User: A leucine on a helix, flanked by a nanobody's hydrophobic side chains, marks this site on homogentisate 1,2-dioxygenase from Sphingomonas.

The target is: MLLLALLLGQAVPAPAPQPAPTPAPCTAMAGLPAALAAWTLPGQGSPGDLTRPVVLRSLTPEGQAKLDARPPVKTVADALALLNATPEPAQSGGVARIGFRIDRAGTYGIALDQPGWIEVAPKDGSALTSVAHGHGPECSTIRKIVRFDLQPGLYVLRLSKLTKPQAKVMLVAGE

The starting nanobody is: DVQLVESGGGLVQPGGSLRLSCAASESISLFLIMAWYRQGPGEQRELVAVIFSDETTLYADSVKGRFTISRDNAKNMVYLLMSNLRPEDTAVYYCNRGRKEPWGQGTQVTVSS

Predicted structure:
Amino acid sequence: MLLLALLLGQAVPAPAPQPAPTPAPCTAMAGLPAALAAWTLPGQGSPGDLTRPVVLRSLTPEGQAKLDARPPVKTVADALALLNATPEPAQSGGVARIGFRIDRAGTYGIALDQPGWIEVAPKDGSALTSVAHGHGPECSTIRKIVRFDLQPGLYVLRLSKLTKPQAKVMLVAGE
Amino acid sequence: DVQLVESGGGLVQPGGSLRLSCAASESISLFLIMAWYRQGPGEQRELVAVIFSDETTLYADSVKGRFTISRDNAKNMVYLLMSNLRPEDTAVYYCNRGRKEPWGQGTQVTVSS
């Protein structure tokens, strides 16, 4: 009955050899570049304005395809039917999308918190060619940033091959 | 579980206006749909308005043109602006991320002269 107490109170095993010191804590770095500073702000962006981070639910490609194939939702009855057929979240390999607006021409980045594919297209157009790719800053939760030259207009962000059931994204102005 | 807190109800005269608010404990950007429901005395809970994650909106015929649903992801809020209120709009109003438990306590709207 007291053998557990004896183990806790007596010999502490010699410490296992420790690996090389861990990398410096992320708080030892200077803060994020000004263009990325919003990544850590509280609150959420919204459709049409991604200058603050937005967390999107990842859907299975099959679940997204079912939503895309549905008749236009024109009535409250249609919306109620959709509520009853809620797509399951994807644990991996998922997709997500959101619309946004650009008011000024420029180079913009899409920051993403995980591996995955990032496509940007005009609302009724084809996917644009990106002009740059890169990792996010050291010690940030930004895994990658993909950049596009954008004119003013409405766009759709499409994510695919996501590895988490949620994806955090943000629009970043400039280079 | 997502917690939802409705507010902004009250007593108004016919033709009056109210703005209902819904605070959510999780990011509302995670939900395909946010909706307002209402339940009148002795009535079943009925769907009133829907806003999708892309901000598309739909309304029950009984409120179309008078009610406006909106969302503010930065404040994590959903709203229902009710205008030109009628006695038949008297109900407890609830918001939901679809039609899922748990429901909030709701907010009472009473339209009476």

How should I read the comparisons?

Advisor: Every structure and outcome here is a computed prediction, untested by experiment. Each round mutates the parent, meaning the best binder so far, and is judged against it. Numbering is sequential along each chain and follows no antibody scheme.

User: The first round is Leu32Asn/Ser53Tyr/Arg99Met. Binder Leu32, in CDR1, rests against target Leu67 and Leu82, and Ser53 in CDR2 grazes target Pro47. Arg99 in CDR3 contacts target Leu80 and hydrogen-bonds to Asn84. What happens?

Advisor: The predicted effect is negative, and the variant has no reliable placement on the target. A polar asparagine may suit the leucines poorly, but any of the mutations could be responsible.

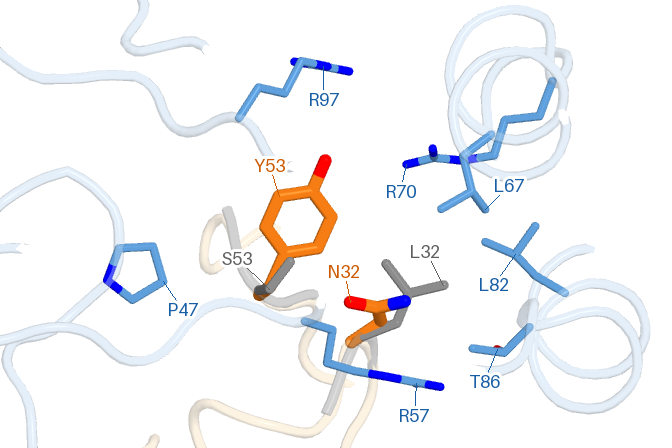
Leu32Asn/Ser53Tyr is shown near target Pro47, Leu67 and Leu82, with old side chains gray, new ones orange and target residues blue. The close-ups each come from a single predicted structure, whose polar contacts are dashed; the text counts only contacts that most of the models share.

User: What about Tyr59Ile/Gly98Phe? Tyr59 in CDR2 only brushes target Val76, as Gly98 in CDR3 does target Leu83.

Advisor: The pair is expected to hurt. Its position is uncertain, so it is only a guess that phenylalanine crowds a space suited to glycine.

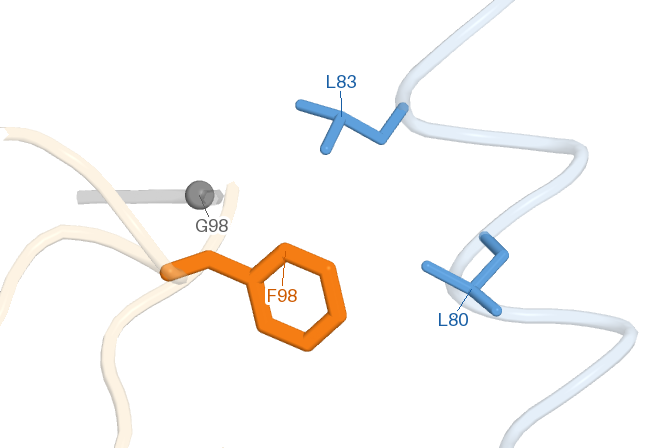
Gly98Phe appears with target Leu80 and Leu83.

User: Ile33Tyr/Ser53Trp adds aromatic rings. Ile33 in CDR1 lies against target Leu82 and Leu83, while binder Ser53 skims target Pro47. How does it fare?

Advisor: It is inferior by the score, with no dependable contacts to read. The rings may be too bulky for these positions.

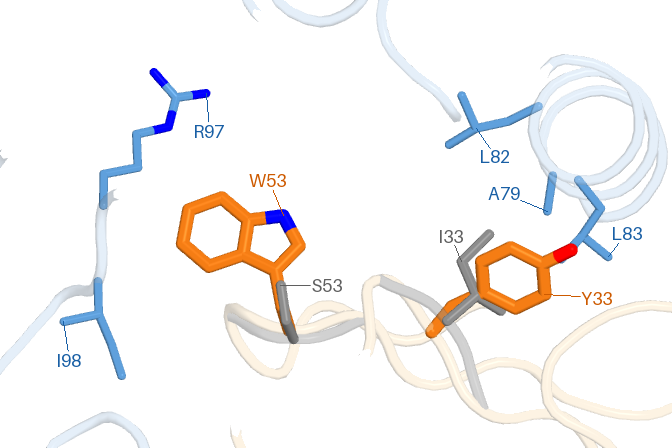
Ile33Tyr/Ser53Trp is laid onto the parent's pose near target Leu82, Leu83 and Arg97.

User: And Leu32Phe/Phe52Trp? Binder Leu32 meets target Leu67 and Leu82, and Phe52 in CDR2 covers target Val73 and Leu82.

Advisor: The modelled interface deteriorates, and no clear binding mode emerges. Both side chains stay hydrophobic but grow, so they may compete for room around target Leu82.

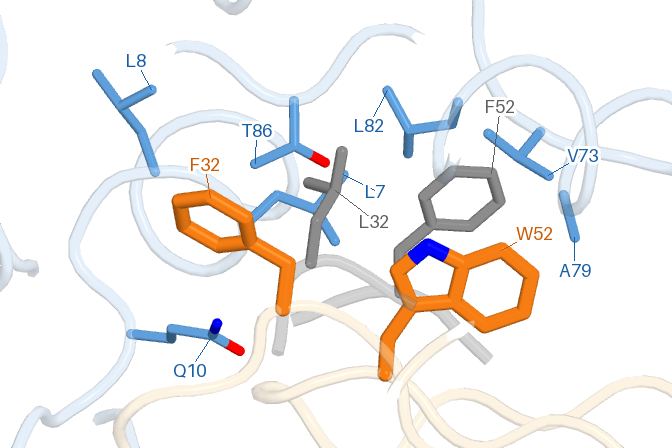
Leu32Phe/Phe52Trp is drawn with target Val73, Ala79 and Leu82.

User: Next is Ser29Trp/Leu30Trp/Leu58Val. In CDR1, Ser29 hydrogen-bonds to the backbone of target Val55, and Leu30 touches target Val55 and Gln166. Leu58 in CDR2 leans on target Val73 and Lys74.

Advisor: This is predicted to diminish binding, and the complex is poorly defined. Adjacent tryptophans could overfill the CDR1 contact, though their effect cannot be separated from the valine's.

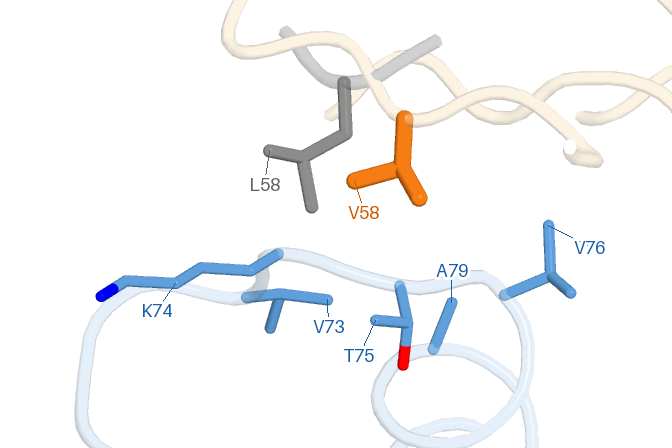
Leu58Val is shown by target Val73, Lys74, Thr75 and Val76.

User: Glu55Gly/Arg99Gly removes side chains. Glu55 in CDR2 sits against target Pro47, and binder Arg99 reaches target Leu80 and Asn84. What follows?

Advisor: The predicted effect is negative, with no settled placement. Glycines offer little contact surface and may also loosen the loops.

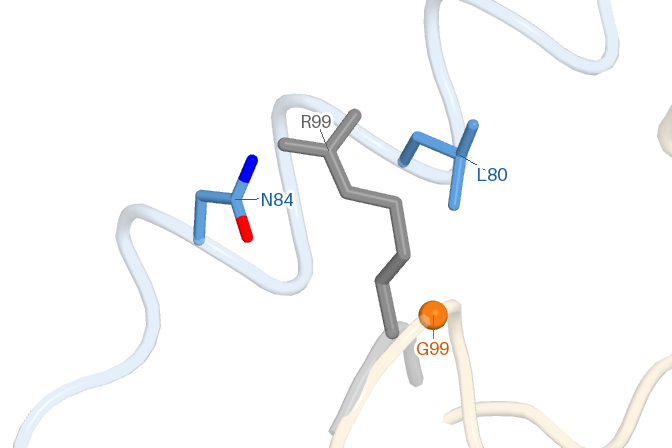
Arg99Gly appears beside target Leu80 and Asn84.

User: How about Phe52His/Glu55Tyr, where the old phenylalanine contacts target Val73 and Leu82, and the glutamate target Pro47?

Advisor: It is expected to hurt. The geometry is unreliable, but histidine's polar ring is plausibly a poor partner for valine and leucine.

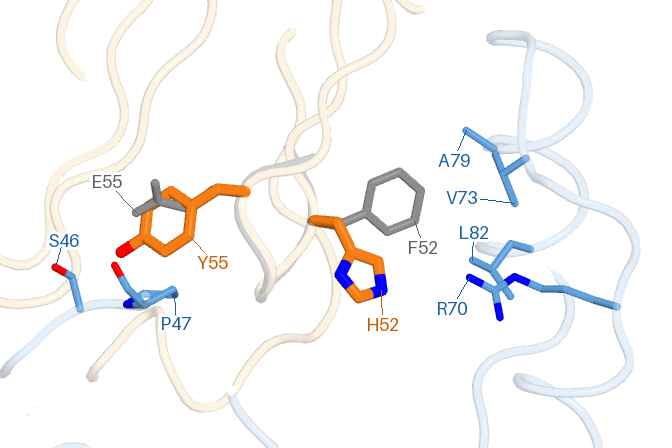
Phe52His/Glu55Tyr is overlaid on the parent's pose near target Pro47, Val73 and Leu82.

User: Consider Ile33Ser/Phe52Tyr/Ser53Arg. The isoleucine touches target Leu82 and Leu83, the phenylalanine target Val73 and Leu82, and the serine just reaches target Pro47.

Advisor: The variant is inferior by the score and cannot be placed with confidence. Serine and tyrosine bring hydroxyls to a hydrophobic patch, which may be costly. The arginine's own effect is not isolated.

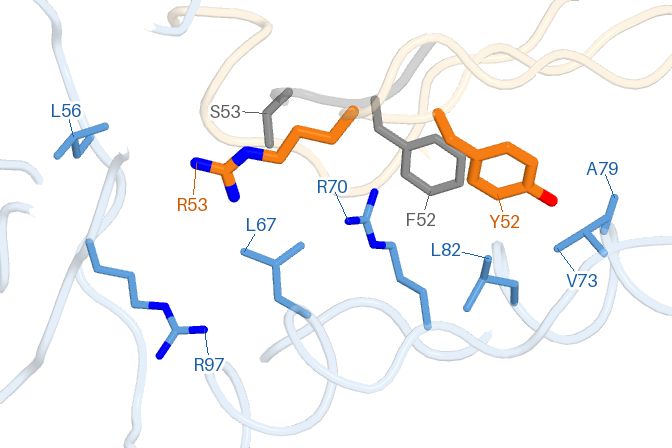
Phe52Tyr/Ser53Arg is drawn with target Val73, Leu82 and Arg97.

User: What does Leu30Asp/Arg99Met do? It replaces the leucine against target Val55 and Gln166, and the arginine against target Leu80 and Asn84.

Advisor: It is predicted to diminish binding. No trustworthy contacts emerge, though burying a charged aspartate against valine would probably be unfavorable.

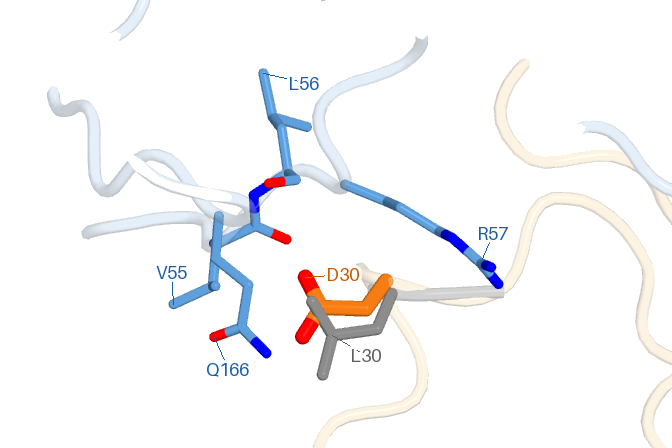
Leu30Asp is laid onto the parent's pose by target Val55, Leu56, Arg57 and Gln166.

User: And Leu32Pro/Arg99Gly? That leucine contacts target Leu67 and Leu82, and the arginine again target Leu80 and Asn84.

Advisor: The modelled interface deteriorates, leaving the binder's position in doubt. Proline might distort CDR1, while glycine leaves no side chain facing the target helix.

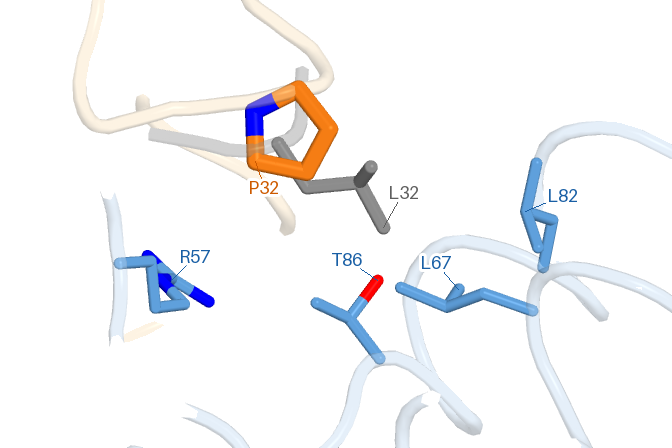
Leu32Pro is shown with target Leu67, Leu82 and Thr86.

User: Ser29Leu/Leu30Trp/Leu32Val falls entirely in CDR1. Ser29 bonds to the backbone of target Val55, Leu30 meets target Val55 and Gln166, and Leu32 meets target Leu67 and Leu82. What is the result?

Advisor: The predicted effect is negative, so the starting design remains the parent. Without a credible complex the cause is unclear, although both variants with tryptophan at binder position 30 fare poorly.

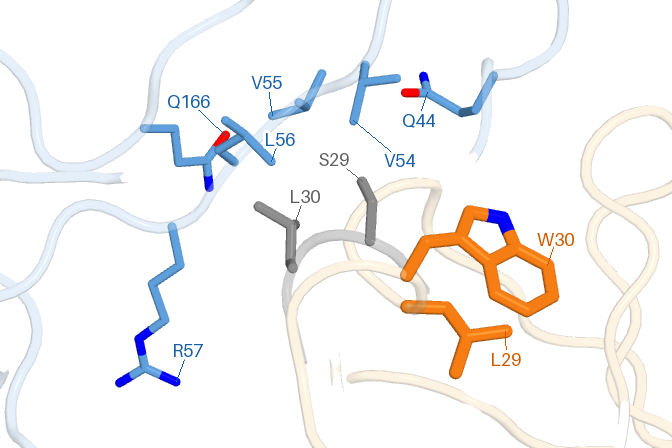
Ser29Leu/Leu30Trp is overlaid on the parent's pose near target Val54, Val55 and Gln166.

User: Phe52Met/Leu58Val falls entirely in CDR2. Phe52 lies on target Val73 and Leu82, and Leu58 on target Val73 and Lys74. What is the result?

Advisor: The modelled interface improves, and this becomes the parent. Binder Met52 keeps target Val73, while Val58 spans target Val73, Lys74, Thr75 and Val76. Elsewhere, binder Leu30 gains target Leu56 and Arg57, framework Leu47 gains target Leu80, and framework Asn73 loses its hydrogen bond to target Gly45. A flexible methionine and a shorter valine may let the surfaces settle closer, though neither earns the credit alone.

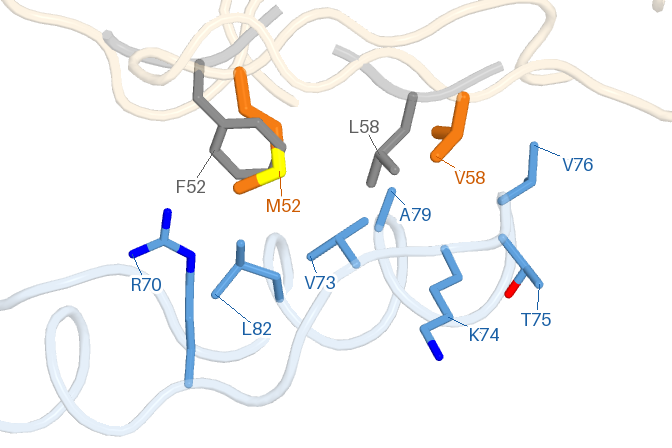
Phe52Met/Leu58Val appears with target Val73, Lys74, Thr75, Val76 and Leu82.

User: What about Leu30Ile/Val50Ile? Binder Leu30 now touches target Val55, Leu56, Arg57 and Gln166, and Val50 in CDR2 touches target Ala79.

Advisor: The predicted effect is about neutral, and the parent stays. Binder Ile30 retains only target Val55 and Gln166, while Ile50 still meets target Ala79. These similar hydrophobic side chains seem tolerated.

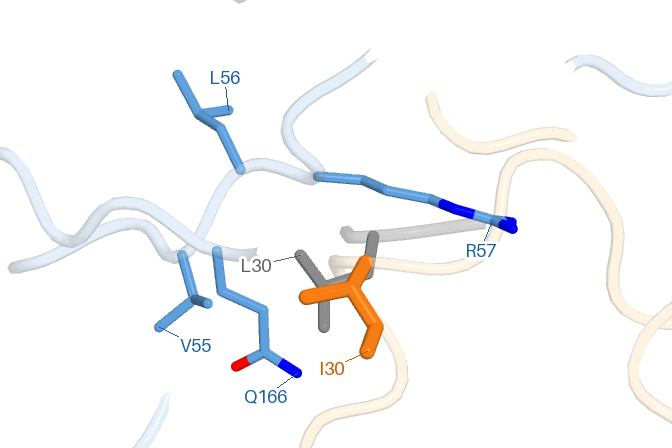
Leu30Ile is drawn beside target Val55, Leu56, Arg57 and Gln166.

User: Next comes Ser29Arg/Leu30Val/Phe31Val in CDR1. The serine bonds to target Val55, the leucine covers target Val55 to Arg57 plus Gln166, and the phenylalanine grazes target Arg57.

Advisor: It is roughly level by the score and is not kept. Binder Arg29 hydrogen-bonds to the backbones of target Gln44 and Asp49 and rests on Val54. Binder Val30 contacts target Val55 and Leu56, while Val31 has no consistent partner. The new bonds may offset the lost packing.

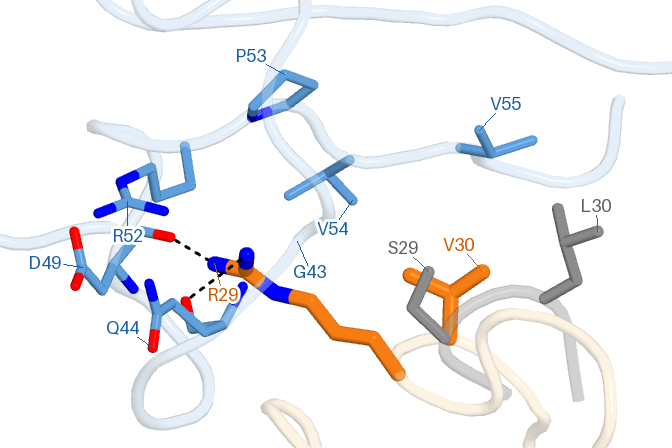
Ser29Arg/Leu30Val is shown with target Gln44, Asp49, Val54 and Val55.

User: And Leu30Ile/Tyr59Trp? Binder Leu30 has those same partners, and Tyr59 brushes target Val76.

Advisor: Predicted binding is essentially unchanged, so the parent stands. Binder Ile30 again keeps target Val55 and Gln166, and Trp59 scarcely reaches target Val76, suggesting its larger ring adds little. Framework Asn73 and Ala74 gain hydrogen bonds to the backbone of the target's Gln44 and Gly45 stretch, without evident net benefit.

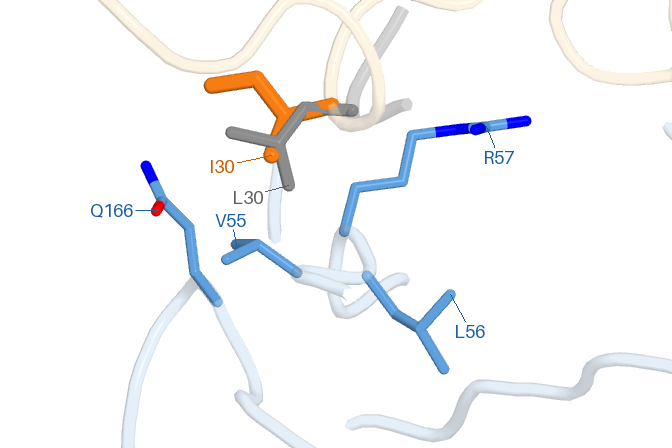
Leu30Ile appears near target Val55, Leu56, Arg57 and Gln166.

User: How does Ser29Asn/Lys100Arg compare? Binder Ser29 bonds to the backbone of target Val55, and Lys100 in CDR3 skims target Thr86.

Advisor: It is superior by the score, and both mutations carry forward. Binder Asn29 hydrogen-bonds to the backbone of target Gly45, and Arg100 forms a salt bridge with target Glu88, although binder Leu30 loses target Leu56. Either new polar contact could explain the gain, since an amide suits exposed loop backbone and arginine pairs well with a carboxylate.

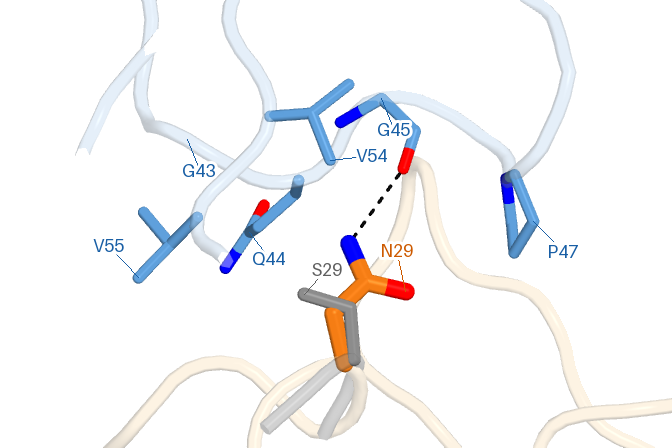
Ser29Asn is drawn with target Gly43, Gln44, Gly45 and Val55.

User: What of Leu32Ile/Ser53Arg/Arg99Val? In this parent, Leu32 contacts target Leu82, Ser53 grazes target Pro47, and Arg99 only brushes target Leu80 and Leu83.

Advisor: This is predicted to boost binding greatly, and it becomes the parent. Binder Arg53 lies along target Pro47 and hydrogen-bonds to the backbone of target Arg97. Binder Val99 sits against target Leu83 and Asn84, while Ile32 hardly meets target Leu82. Binder Asn29, Leu30 and Ile33 gain target Val54, Leu56 and Ala79, respectively. Binder Leu47 loses target Val76, and the Arg100 salt bridge disappears.

Arginine's reach and valine's compact fit on the helix probably contribute, but none of the mutations is isolated. Ser53Arg also occurs in the inferior Ile33Ser/Phe52Tyr/Ser53Arg variant, so it does not guarantee a gain.

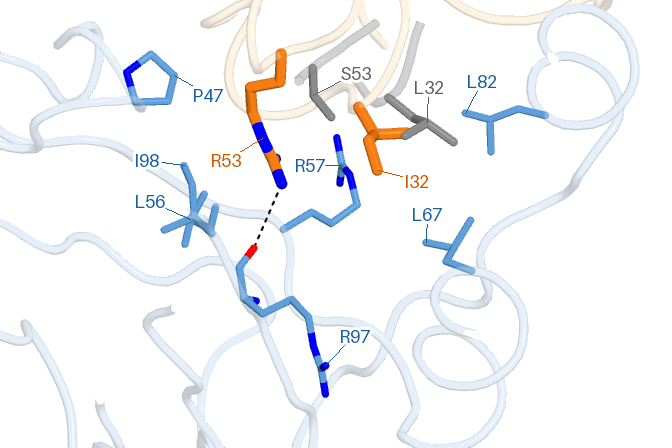
Leu32Ile/Ser53Arg is shown near target Pro47, Leu82 and Arg97.

User: And Asn29Ser/Ile32Leu/Ile33Leu? Binder Asn29 bonds to the backbones of target Gly43 and Gly45 and touches Val54. Binder Ile32 skims target Leu82, and Ile33 covers target Ala79, Leu82 and Leu83.

Advisor: The modelled interface deteriorates sharply, and the parent is retained. Binder Ser29 merely grazes target Val55, Leu32 meets target Leu67 and Thr86, and Leu33 keeps only target Leu83. Binder Leu30 loses target Leu56 and Arg57, and Ala35 loses target Leu83, though Leu47 regains target Val76. CDR1 seems to lose its hold on both loop and helix, with each mutation's share unknown.

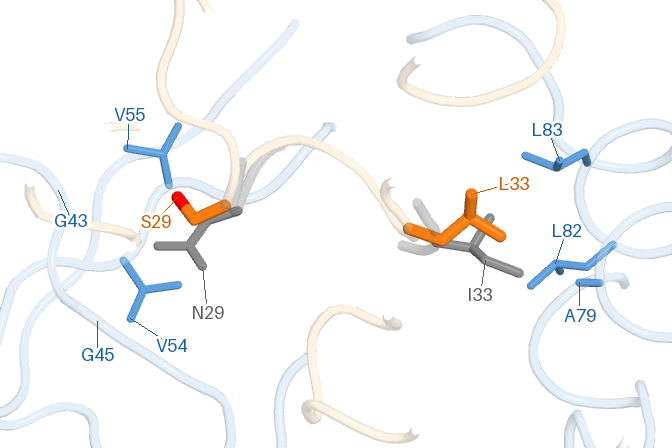
Asn29Ser/Ile33Leu appears with target Gly43, Gly45, Ala79, Leu82 and Leu83.

User: Which design is best overall?

Advisor: The one carrying Ser29Asn/Leu32Ile/Phe52Met/Ser53Arg/Leu58Val/Arg99Val/Lys100Arg is far superior to the start by the score, and its interface is predicted with confidence.

Its sequence is: DVQLVESGGGLVQPGGSLRLSCAASESINLFIIMAWYRQGPGEQRELVAVIMRDETTVYADSVKGRFTISRDNAKNMVYLLMSNLRPEDTAVYYCNRGVREPWGQGTQVTVSS

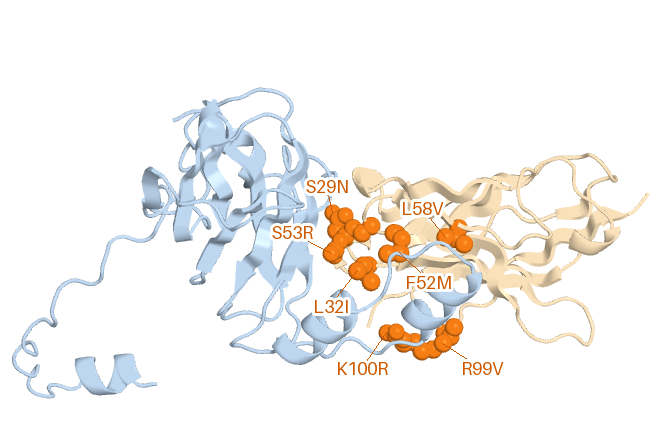
The whole final complex shows the target in pale blue and the binder in pale orange, with side chains that differ from the start as orange spheres.

User: What does this target want from a binder?

Advisor: The predictions favor modestly sized hydrophobic side chains against the target helix bearing Ala79, Leu80, Leu82 and Leu83. Binder Ile33, Ala35, Leu47, Val50, Met52 and Val99 supply them, while binder Val58 follows target Val73 to Val76. Binder position 30 suits an aliphatic residue against the target's Val55 strand, with leucine retained and isoleucine or valine apparently tolerated.

Around that core, they favor polar groups that reach target backbone: binder Ser27 and Asn29 at the target's Gly43 to Gly45 loop, supported by framework Asn73 and Ala74, and binder Arg53 at target Arg97.

They disfavor variants that put large aromatics at binder positions 30, 32, 33 or 53, tryptophan at 52, polar residues in the hydrophobic core, or glycine or proline in place of contacting side chains. Since the mutations all come in groups, these preferences are inferences from combinations.